Antibody recognition of the TcpA TIR domain

The binder covers a largely helical surface on the TIR domain of TcpA, an NAD(+) hydrolase from a Theionarchaea archaeon. Acidic and basic side chains crowd this surface, interspersed with a few aromatic and aliphatic ones. The binder is an antibody Fv, made of the variable domains of a heavy chain (HC) and a light chain (LC).

Target sequence: FEYDVFICHAHEDKEFFVRELAEKLHSKGLRVWYDEFTLSLGDNLRRSIENGLAKSRYGIVVLSKRFFEKEWPQKELDGLVAKEVEGKKVILPVWHGITREEVQSFSSILANRLAASSEKGIDYVVNEILRVL

Starting Fv: VH: QVQLVQSGAEVKKPGSSVKVSCKASGGTYDYYYISWVRQAPGQGLEYLGYIASDSGATNYNEKFKGRVTITADKSTSTAYMELSSLRSEDTAVYYCARYDFGRNGYEPPKMVWGQGTMVTVSS VL: DVVMTQSPLSLPVTLGQPASISCRSSQSLLTIDGELILNWFQQRPGQSPRRLIYKASNRDSGVPDRFSGSGSGTDFTLKISRVEAEDVGVYYCMQSLQFPRTFGQGTKLEIK

Structure prediction before any mutation:
Amino acid sequence: FEYDVFICHAHEDKEFFVRELAEKLHSKGLRVWYDEFTLSLGDNLRRSIENGLAKSRYGIVVLSKRFFEKEWPQKELDGLVAKEVEGKKVILPVWHGITREEVQSFSSILANRLAASSEKGIDYVVNEILRVL
Amino acid sequence: QVQLVQSGAEVKKPGSSVKVSCKASGGTYDYYYISWVRQAPGQGLEYLGYIASDSGATNYNEKFKGRVTITADKSTSTAYMELSSLRSEDTAVYYCARYDFGRNGYEPPKMVWGQGTMVTVSS
Amino acid sequence: DVVMTQSPLSLPVTLGQPASISCRSSQSLLTIDGELILNWFQQRPGQSPRRLIYKASNRDSGVPDRFSGSGSGTDFTLKISRVEAEDVGVYYCMQSLQFPRTFGQGTKLEIK
Repeated sequence: FEYDVFICHAHEDKEFFVRELAEKLHSKGLRVWYDEFTLSLGDNLRRSIENGLAKSRYGIVVLSKRFFEKEWPQKELDGLVAKEVEGKKVILPVWHGITREEVQSFSSILANRLAASSEKGIDYVVNEILRVL
Repeated sequence: QVQLVQSGAEVKKPGSSVKVSCKASGGTYDYYYISWVRQAPGQGLEYLGYIASDSGATNYNEKFKGRVTITADKSTSTAYMELSSLRSEDTAVYYCARYDFGRNGYEPPKMVWGQGTMVTVSS
Repeated sequence: DVVMTQSPLSLPVTLGQPASISCRSSQSLLTIDGELILNWFQQRPGQSPRRLIYKASNRDSGVPDRFSGSGSGTDFTLKISRVEAEDVGVYYCMQSLQFPRTFGQGTKLEIK
């Protein structure tokens, strides 16, 4: 793969969270791809994930209030955690500034899947992601 | 166009606390960050920290040794910065600044500053 | 913390002449996607700061095109092609790649 991870995220999360996450993962030796995965209202979530996984071992999806405000189809939301390549789950949900109850209001399937929460800080998120890779 | 209006000047004694407010008006976006920056008389700018408007997530400059607390009340569109255990070297103008992202790329990123709040710490 | 060093600290300029301000960071501000996370601010006398430039070279809304920014890695420059009386004030660079965000010491621009 050309990349170890891609980071799918809402445009509004880039400056204060996603850029720092990407730079810290890169400083730990990972090949990170994130700029082309900046999502806005009207983008196609499924296509973005498929494009990222075509060149990346794993995909990080930053679940925030702004991410869900892009109004994704229910099927696309529920399908995020089910994606597997060669028997491995390849989508790593990161919760950023959002509660379980809020995630559950959009997808009960997503509410049961968590790779890391930014509640404990970005270094915690980095470490939890590194444990999976 | 968003405007930021800060609370009035304060005179404090060493060891006390100050809480400065920053009220936003005129904005149409509900996702933004509020940063706090200070400027001692005749000196440059120093970054204190920020808060995310929707989540309440914060980050603080460690230089202040946990003396700074940043909060927000989304219902009143008001952010607050509290600095405790005040020292004479905390005498400064305190600014809030709002960083708005262009939602879905429709507006360029914009940064707007409050008018500043003078905090004087004297014994 | 990332240390930002400006030069010169005082810049007397003749009206209509160009001005150039340098900013050096203690570590690279280049991201993995090729962006330079460096900002320039102007603070006119008695006023709040105003952002002029973001991402090293992008002018903020309403900023005249006589202002331009450039740089690479650790070395950055703000240029004013023709200084006007309204340009008097203090100019700061700020990095926003690493927390805490840090400012240079400021460059005071004055008309000779």

None of these antibodies has been made or assayed, so every structure and binding effect is a prediction. Residues are numbered sequentially along each chain, not by an antibody scheme. Each round makes one mutation in the current lead, which at first is the starting Fv.

Round 1. LC D33L replaces an aspartate in the first LC loop that rests against target Tyr34 and Asp35, close to the latter's negative charge. Computed binding goes down, and the aspartate stays. Leucine touches the same two residues without the charge repulsion, while HC Tyr31 loses contact with target Glu12. The local contacts do not explain the decline, though this partly polar patch may be a poor setting for a hydrocarbon side chain.

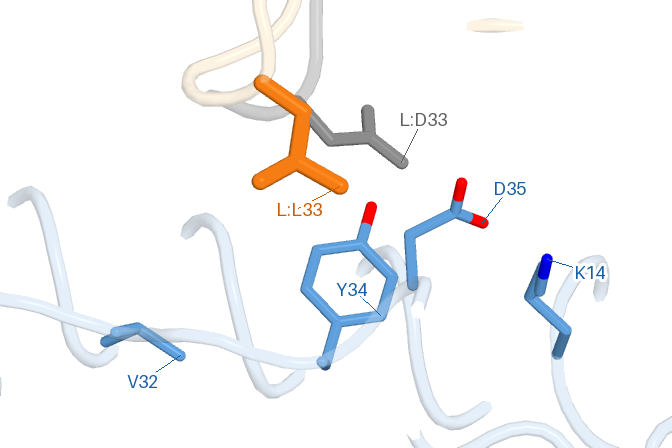
LC D33L beside target Lys14, Val32, Tyr34 and Asp35, with the old side chain in gray, the new one in orange and target residues in blue. In every panel, a dashed line is a polar contact in that particular model; some don't hold up in repeat predictions, and the text doesn't count them.

Round 2. HC D54G removes the side chain of an aspartate in the second HC loop, which lies against target Lys65 and shares a backbone hydrogen bond with it. The mutation lowers computed binding and is dropped. Glycine only grazes Lys65, and HC Tyr31 again parts from target Glu12. Lost packing and a more flexible backbone probably loosen the loop's hold.

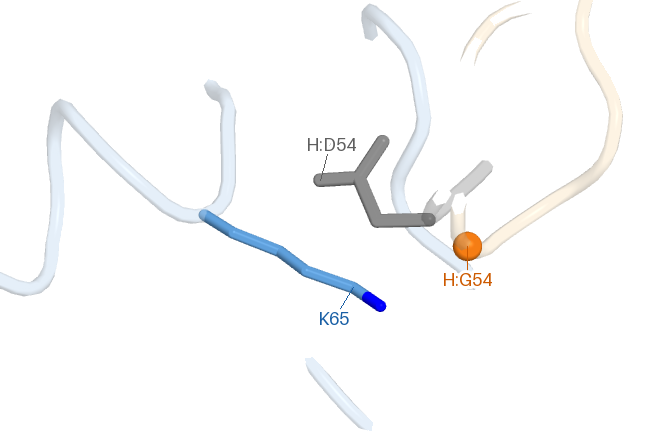
HC D54G near target Lys65, with the old binder superimposed on the new pose.

Round 3. LC T31N puts an amide in place of a first-loop threonine that touches target Arg19 and Glu23. Computed binding is about the same, so the current lead keeps threonine. Asparagine hydrogen-bonds to target Tyr34 instead, and LC Ile32 loses its backbone hydrogen bond to target Glu23. Several HC contacts also shift, and the gains and losses appear to cancel.

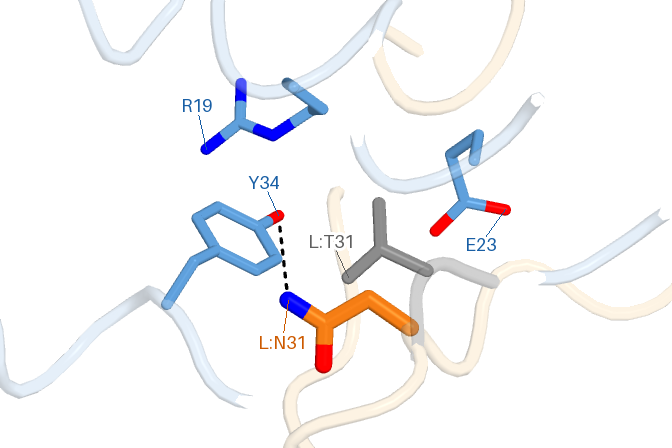
LC T31N with target Arg19, Glu23 and Tyr34.

Round 4. HC Y31F takes the hydroxyl off a tyrosine in the first HC loop that lies against target Glu12 and Arg66 and hydrogen-bonds to target Asp13. Computed binding goes up, and the variant becomes the current lead. Phenylalanine keeps the packing without the hydrogen bond. Elsewhere, LC Ile32 settles against target Glu23 and HC Tyr99 leaves target Glu15. The ring seems to be the useful part, and the hydroxyl's bond may not repay the cost of stripping away its water.

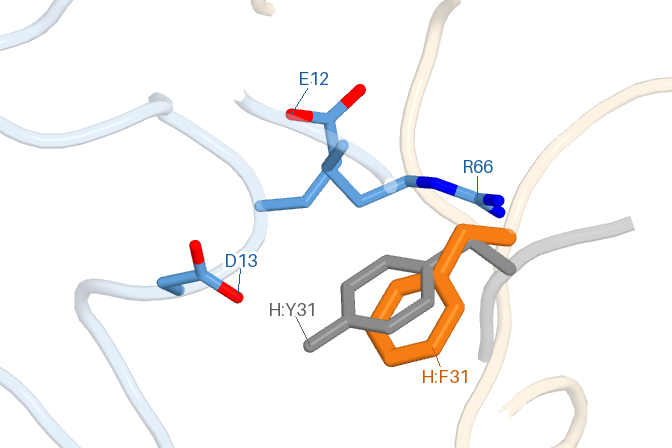
HC Y31F with target Glu12, Asp13 and Arg66.

Round 5. HC Y33H exchanges a first-loop tyrosine touching target Phe16 for a smaller, more polar ring. With computed binding essentially level, the tyrosine is retained. Histidine also meets Phe16, which suggests that either ring can supply this contact.

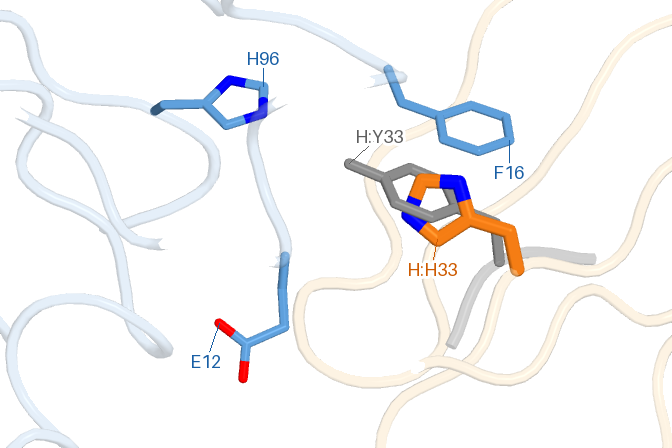
HC Y33H with target Glu12, Phe16 and His96.

Round 6. HC Y50N shortens another neighbor of target Phe16, a tyrosine in the second HC loop. Computed binding holds steady, and the mutation is not adopted. Asparagine still reaches Phe16, so an aromatic ring appears unnecessary here.

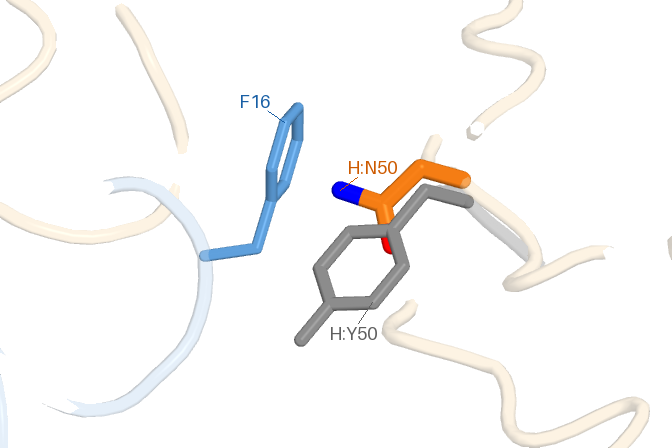
HC Y50N beside target Phe16.

Round 7. LC I32Q alters a first-loop isoleucine that nestles among target Ala22, Glu23, His26, Val32 and Tyr34 and has a backbone hydrogen bond to Glu23. Computed binding falls, and isoleucine remains. Glutamine trades that packing for a hydrogen bond to the backbone of target Val32. HC Tyr33 and Tyr50 gain hydrogen bonds to target His96 and Glu20, respectively, while HC Asp54 loses its bond to target Lys65. The new polar contacts apparently cannot replace a branched hydrocarbon in a largely nonpolar niche.

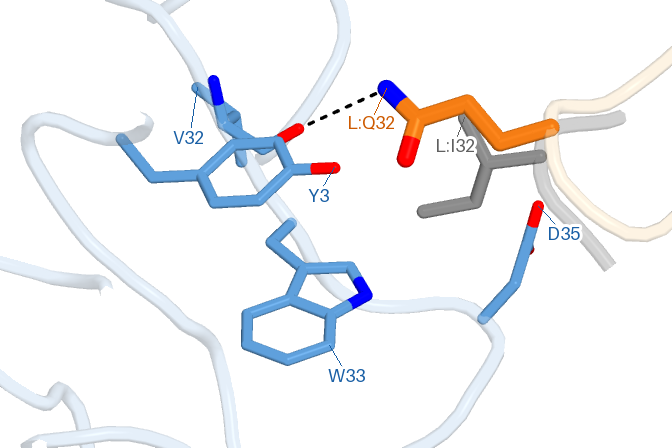
LC I32Q with target Tyr3, Val32, Trp33 and Asp35, the old binder being overlaid on the new pose.

Round 8. LC R101L replaces an arginine in the third LC loop that, in the current lead, forms a salt bridge with target Glu15 and touches target Phe16. There is no clear change in computed binding, and arginine is kept. Leucine makes no lasting contact with the target. The arginine's contacts therefore seem to add little, perhaps because pairing two charges barely offsets their loss of hydration.

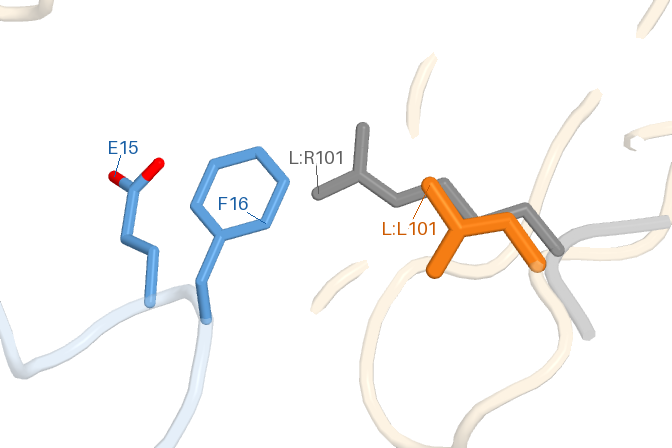
LC R101L with target Glu15 and Phe16.

Round 9. LC T31D returns to the first-loop threonine, which now rests on target Arg19. This time computed binding goes down, leaving the current lead as it is. Aspartate hydrogen-bonds to target Tyr34. HC Tyr33 and Asn59 gain hydrogen bonds, but HC Asp54 loses its bond to target Lys65 and LC Ile32 its packing against target Glu23. Since the similarly shaped asparagine bonds to Tyr34 without penalty, the likely cause is extra negative charge near target Glu23, in a loop that is already acidic.

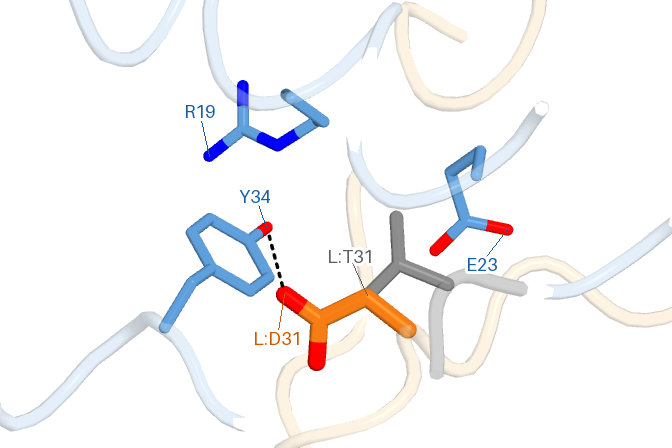
LC T31D with target Arg19, Glu23 and Tyr34.

Round 10. HC N104H changes an asparagine in the third HC loop that only brushes target Ser40 and Leu41. Computed binding stays about where it is, and the asparagine carries forward. Histidine makes equally faint contact with target His11 and Ser40, while LC Leu97 loses touch with target Glu23. Neither side chain at HC position 104 seems engaged enough to matter.

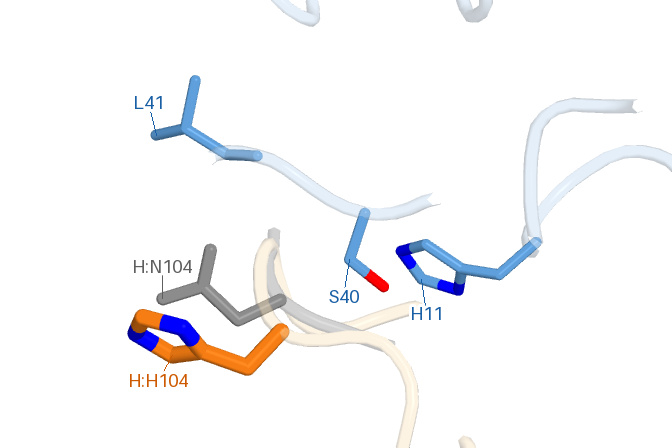
HC N104H with target His11, Ser40 and Leu41.

Round 11. HC F101P substitutes proline for a third-loop phenylalanine lying against target Glu12 and Phe16. Computed binding rises, and proline joins HC Phe31 in the current lead. It gives up Phe16, keeps Glu12 and adds a backbone hydrogen bond to target His11. HC Asn104 gains a backbone hydrogen bond to target Glu12 and packing against target Ser40. HC Tyr99 regains target Glu15, although LC Arg101 loses its salt bridge there. Proline restricts the backbone and may favor a loop shape that fits this surface.

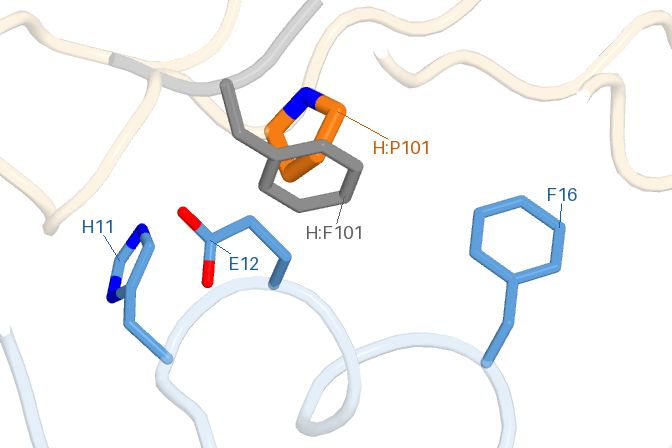
HC F101P with target His11, Glu12 and Phe16.

Round 12. HC G105K adds a long, positive side chain to the same loop, at a glycine that has a backbone hydrogen bond to target His11. The result is higher computed binding, and the mutation enters the current lead. Lysine itself only skims target His11 and Ser40, and HC Asn104 loses its contacts with target Glu12 and Ser40. However, HC Tyr29 now hydrogen-bonds to target Glu12, HC Tyr33 bonds to that residue's backbone, and HC Ser55 meets target Lys65. The benefit may be indirect, through resettled loops or general attraction to nearby acidic residues.

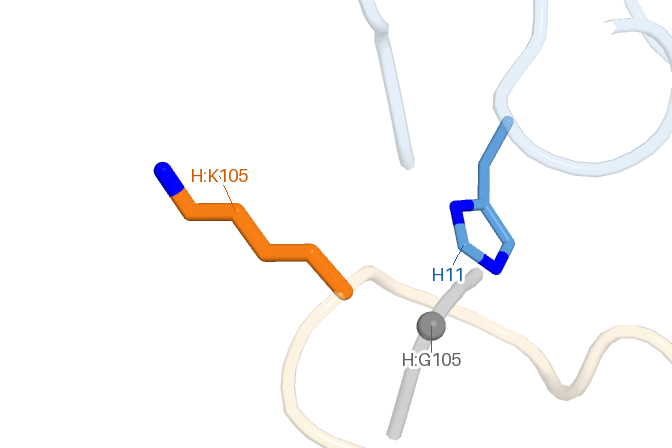
HC G105K near target His11.

Round 13. HC F31Y restores the hydroxyl to the first-loop ring that sits against target Glu12 and Arg66, now in the presence of the altered third loop. Computed binding drops, so phenylalanine stays. Tyrosine keeps Arg66 but leaves Glu12 to touch and hydrogen-bond with target Glu69. HC Ser55 also loses target Lys65, and LC Thr31 loses target Glu23. Tyrosine thus trails phenylalanine with either hydrogen-bond partner, supporting the inference that the hydroxyl costs more than it returns.

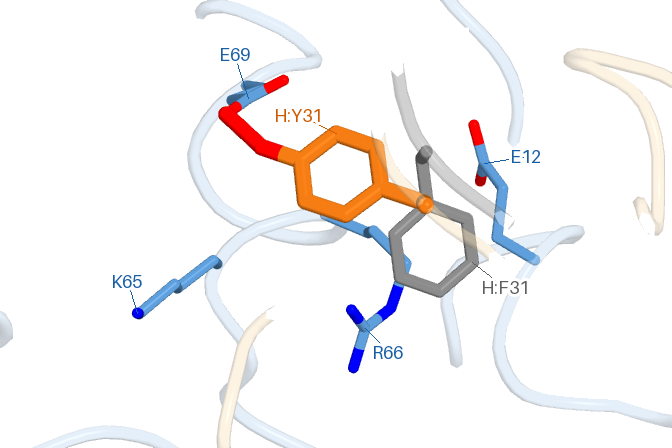
HC F31Y with target Glu12, Lys65, Arg66 and Glu69.

Round 14. HC D30Q neutralizes a first-loop aspartate in marginal contact with target Arg66. Computed binding is much as before, and the current lead stands. Glutamine finds no stable partner, and HC Tyr29 loses its hydrogen bond to target Glu12. The position is probably too peripheral for its charge to count.

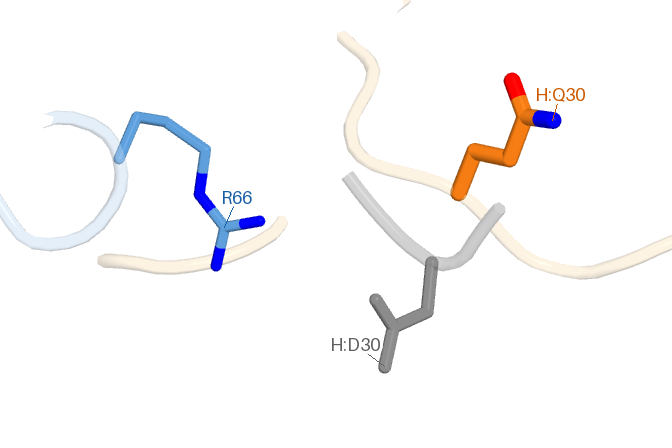
HC D30Q near target Arg66.

Round 15. HC S55D places a carboxylate at a second-loop serine that touches target Lys65 and Gly97. The mutation leaves computed binding about even and is set aside. Aspartate keeps both contacts and forms a salt bridge with target Arg66. That gain may be offset, since HC Asp54 now lies near the like charge of target Glu69 and HC Tyr29 loses its hydrogen bond to target Glu12.

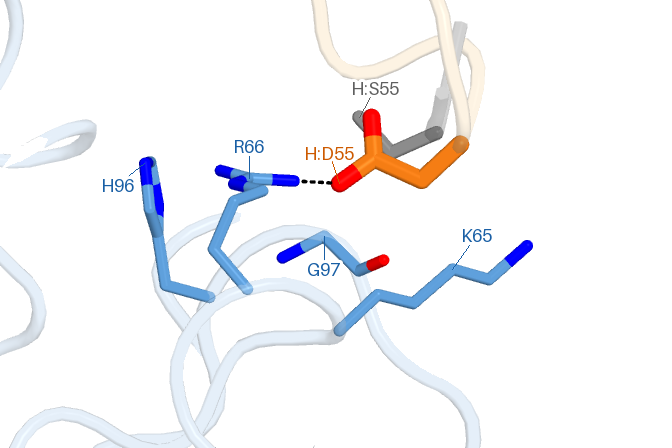
HC S55D with target Lys65, Arg66, His96 and Gly97.

Round 16. HC Y29R replaces a first-loop tyrosine that both touches and hydrogen-bonds to target Glu12. Computed binding shows no real shift, and tyrosine is retained. Despite its complementary charge, arginine makes no persistent target contact. HC Tyr99 gains a hydrogen bond to target Glu15, while HC Ser55 loses target Lys65. The old tyrosine's contacts appear to be either minor or readily compensated.

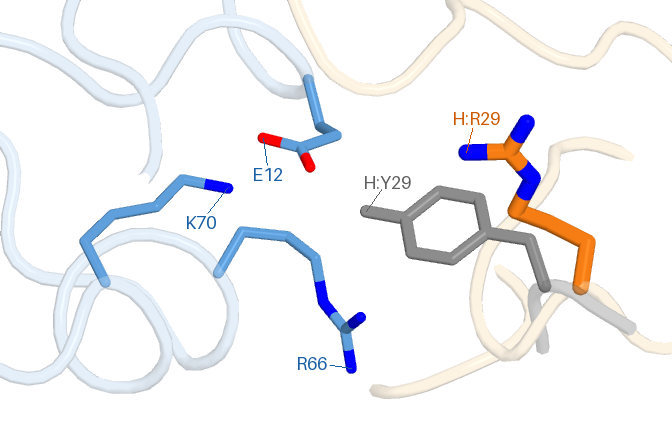
HC Y29R with target Glu12, Arg66 and Lys70.

The best design in the series is the lead from round 12, which carries HC Y31F, F101P and G105K. Its computed binding is far above that of the starting Fv, and its interface is predicted with confidence.

Final Fv: VH: QVQLVQSGAEVKKPGSSVKVSCKASGGTYDFYYISWVRQAPGQGLEYLGYIASDSGATNYNEKFKGRVTITADKSTSTAYMELSSLRSEDTAVYYCARYDPGRNKYEPPKMVWGQGTMVTVSS VL: DVVMTQSPLSLPVTLGQPASISCRSSQSLLTIDGELILNWFQQRPGQSPRRLIYKASNRDSGVPDRFSGSGSGTDFTLKISRVEAEDVGVYYCMQSLQFPRTFGQGTKLEIK

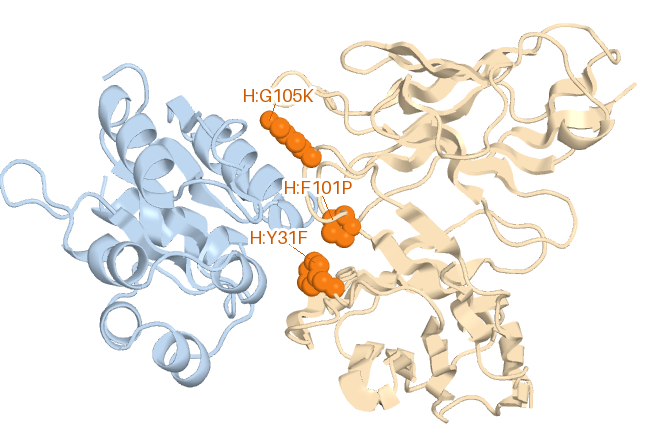
The whole final complex, with the target in pale blue, the binder in pale orange and the side chains that differ from the start as orange spheres.

On the LC side, the predictions favor a branched hydrophobic residue at position 32, set among target Ala22, His26, Val32 and Tyr34. Charge preferences on either side of it differ. LC position 31 accepts neutral threonine or asparagine, whereas LC position 33 does better with aspartate than with leucine. In the final model, that aspartate forms a salt bridge with target Lys14 and a hydrogen bond with target Tyr34.

On the HC side, the predictions favor phenylalanine at position 31 against target Glu12 and Arg66, and aspartate at position 54 against target Lys65 and Arg66. In the third HC loop they favor proline at 101 and lysine at 105, possibly for their influence on loop shape. The residues around target Phe16 (HC 33, HC 50 and LC 101) each tolerate the one substitution tried, as do HC 29, 30, 55 and 104.

The changes to avoid, by predicted binding, are glutamine at LC 32, a negative charge at LC 31, leucine at LC 33, glycine at HC 54 and a ring hydroxyl at HC 31. On this highly charged surface, an added hydrogen bond or salt bridge does not by itself raise computed binding, and the predictions favor keeping the close packing at LC 32, HC 31 and HC 54.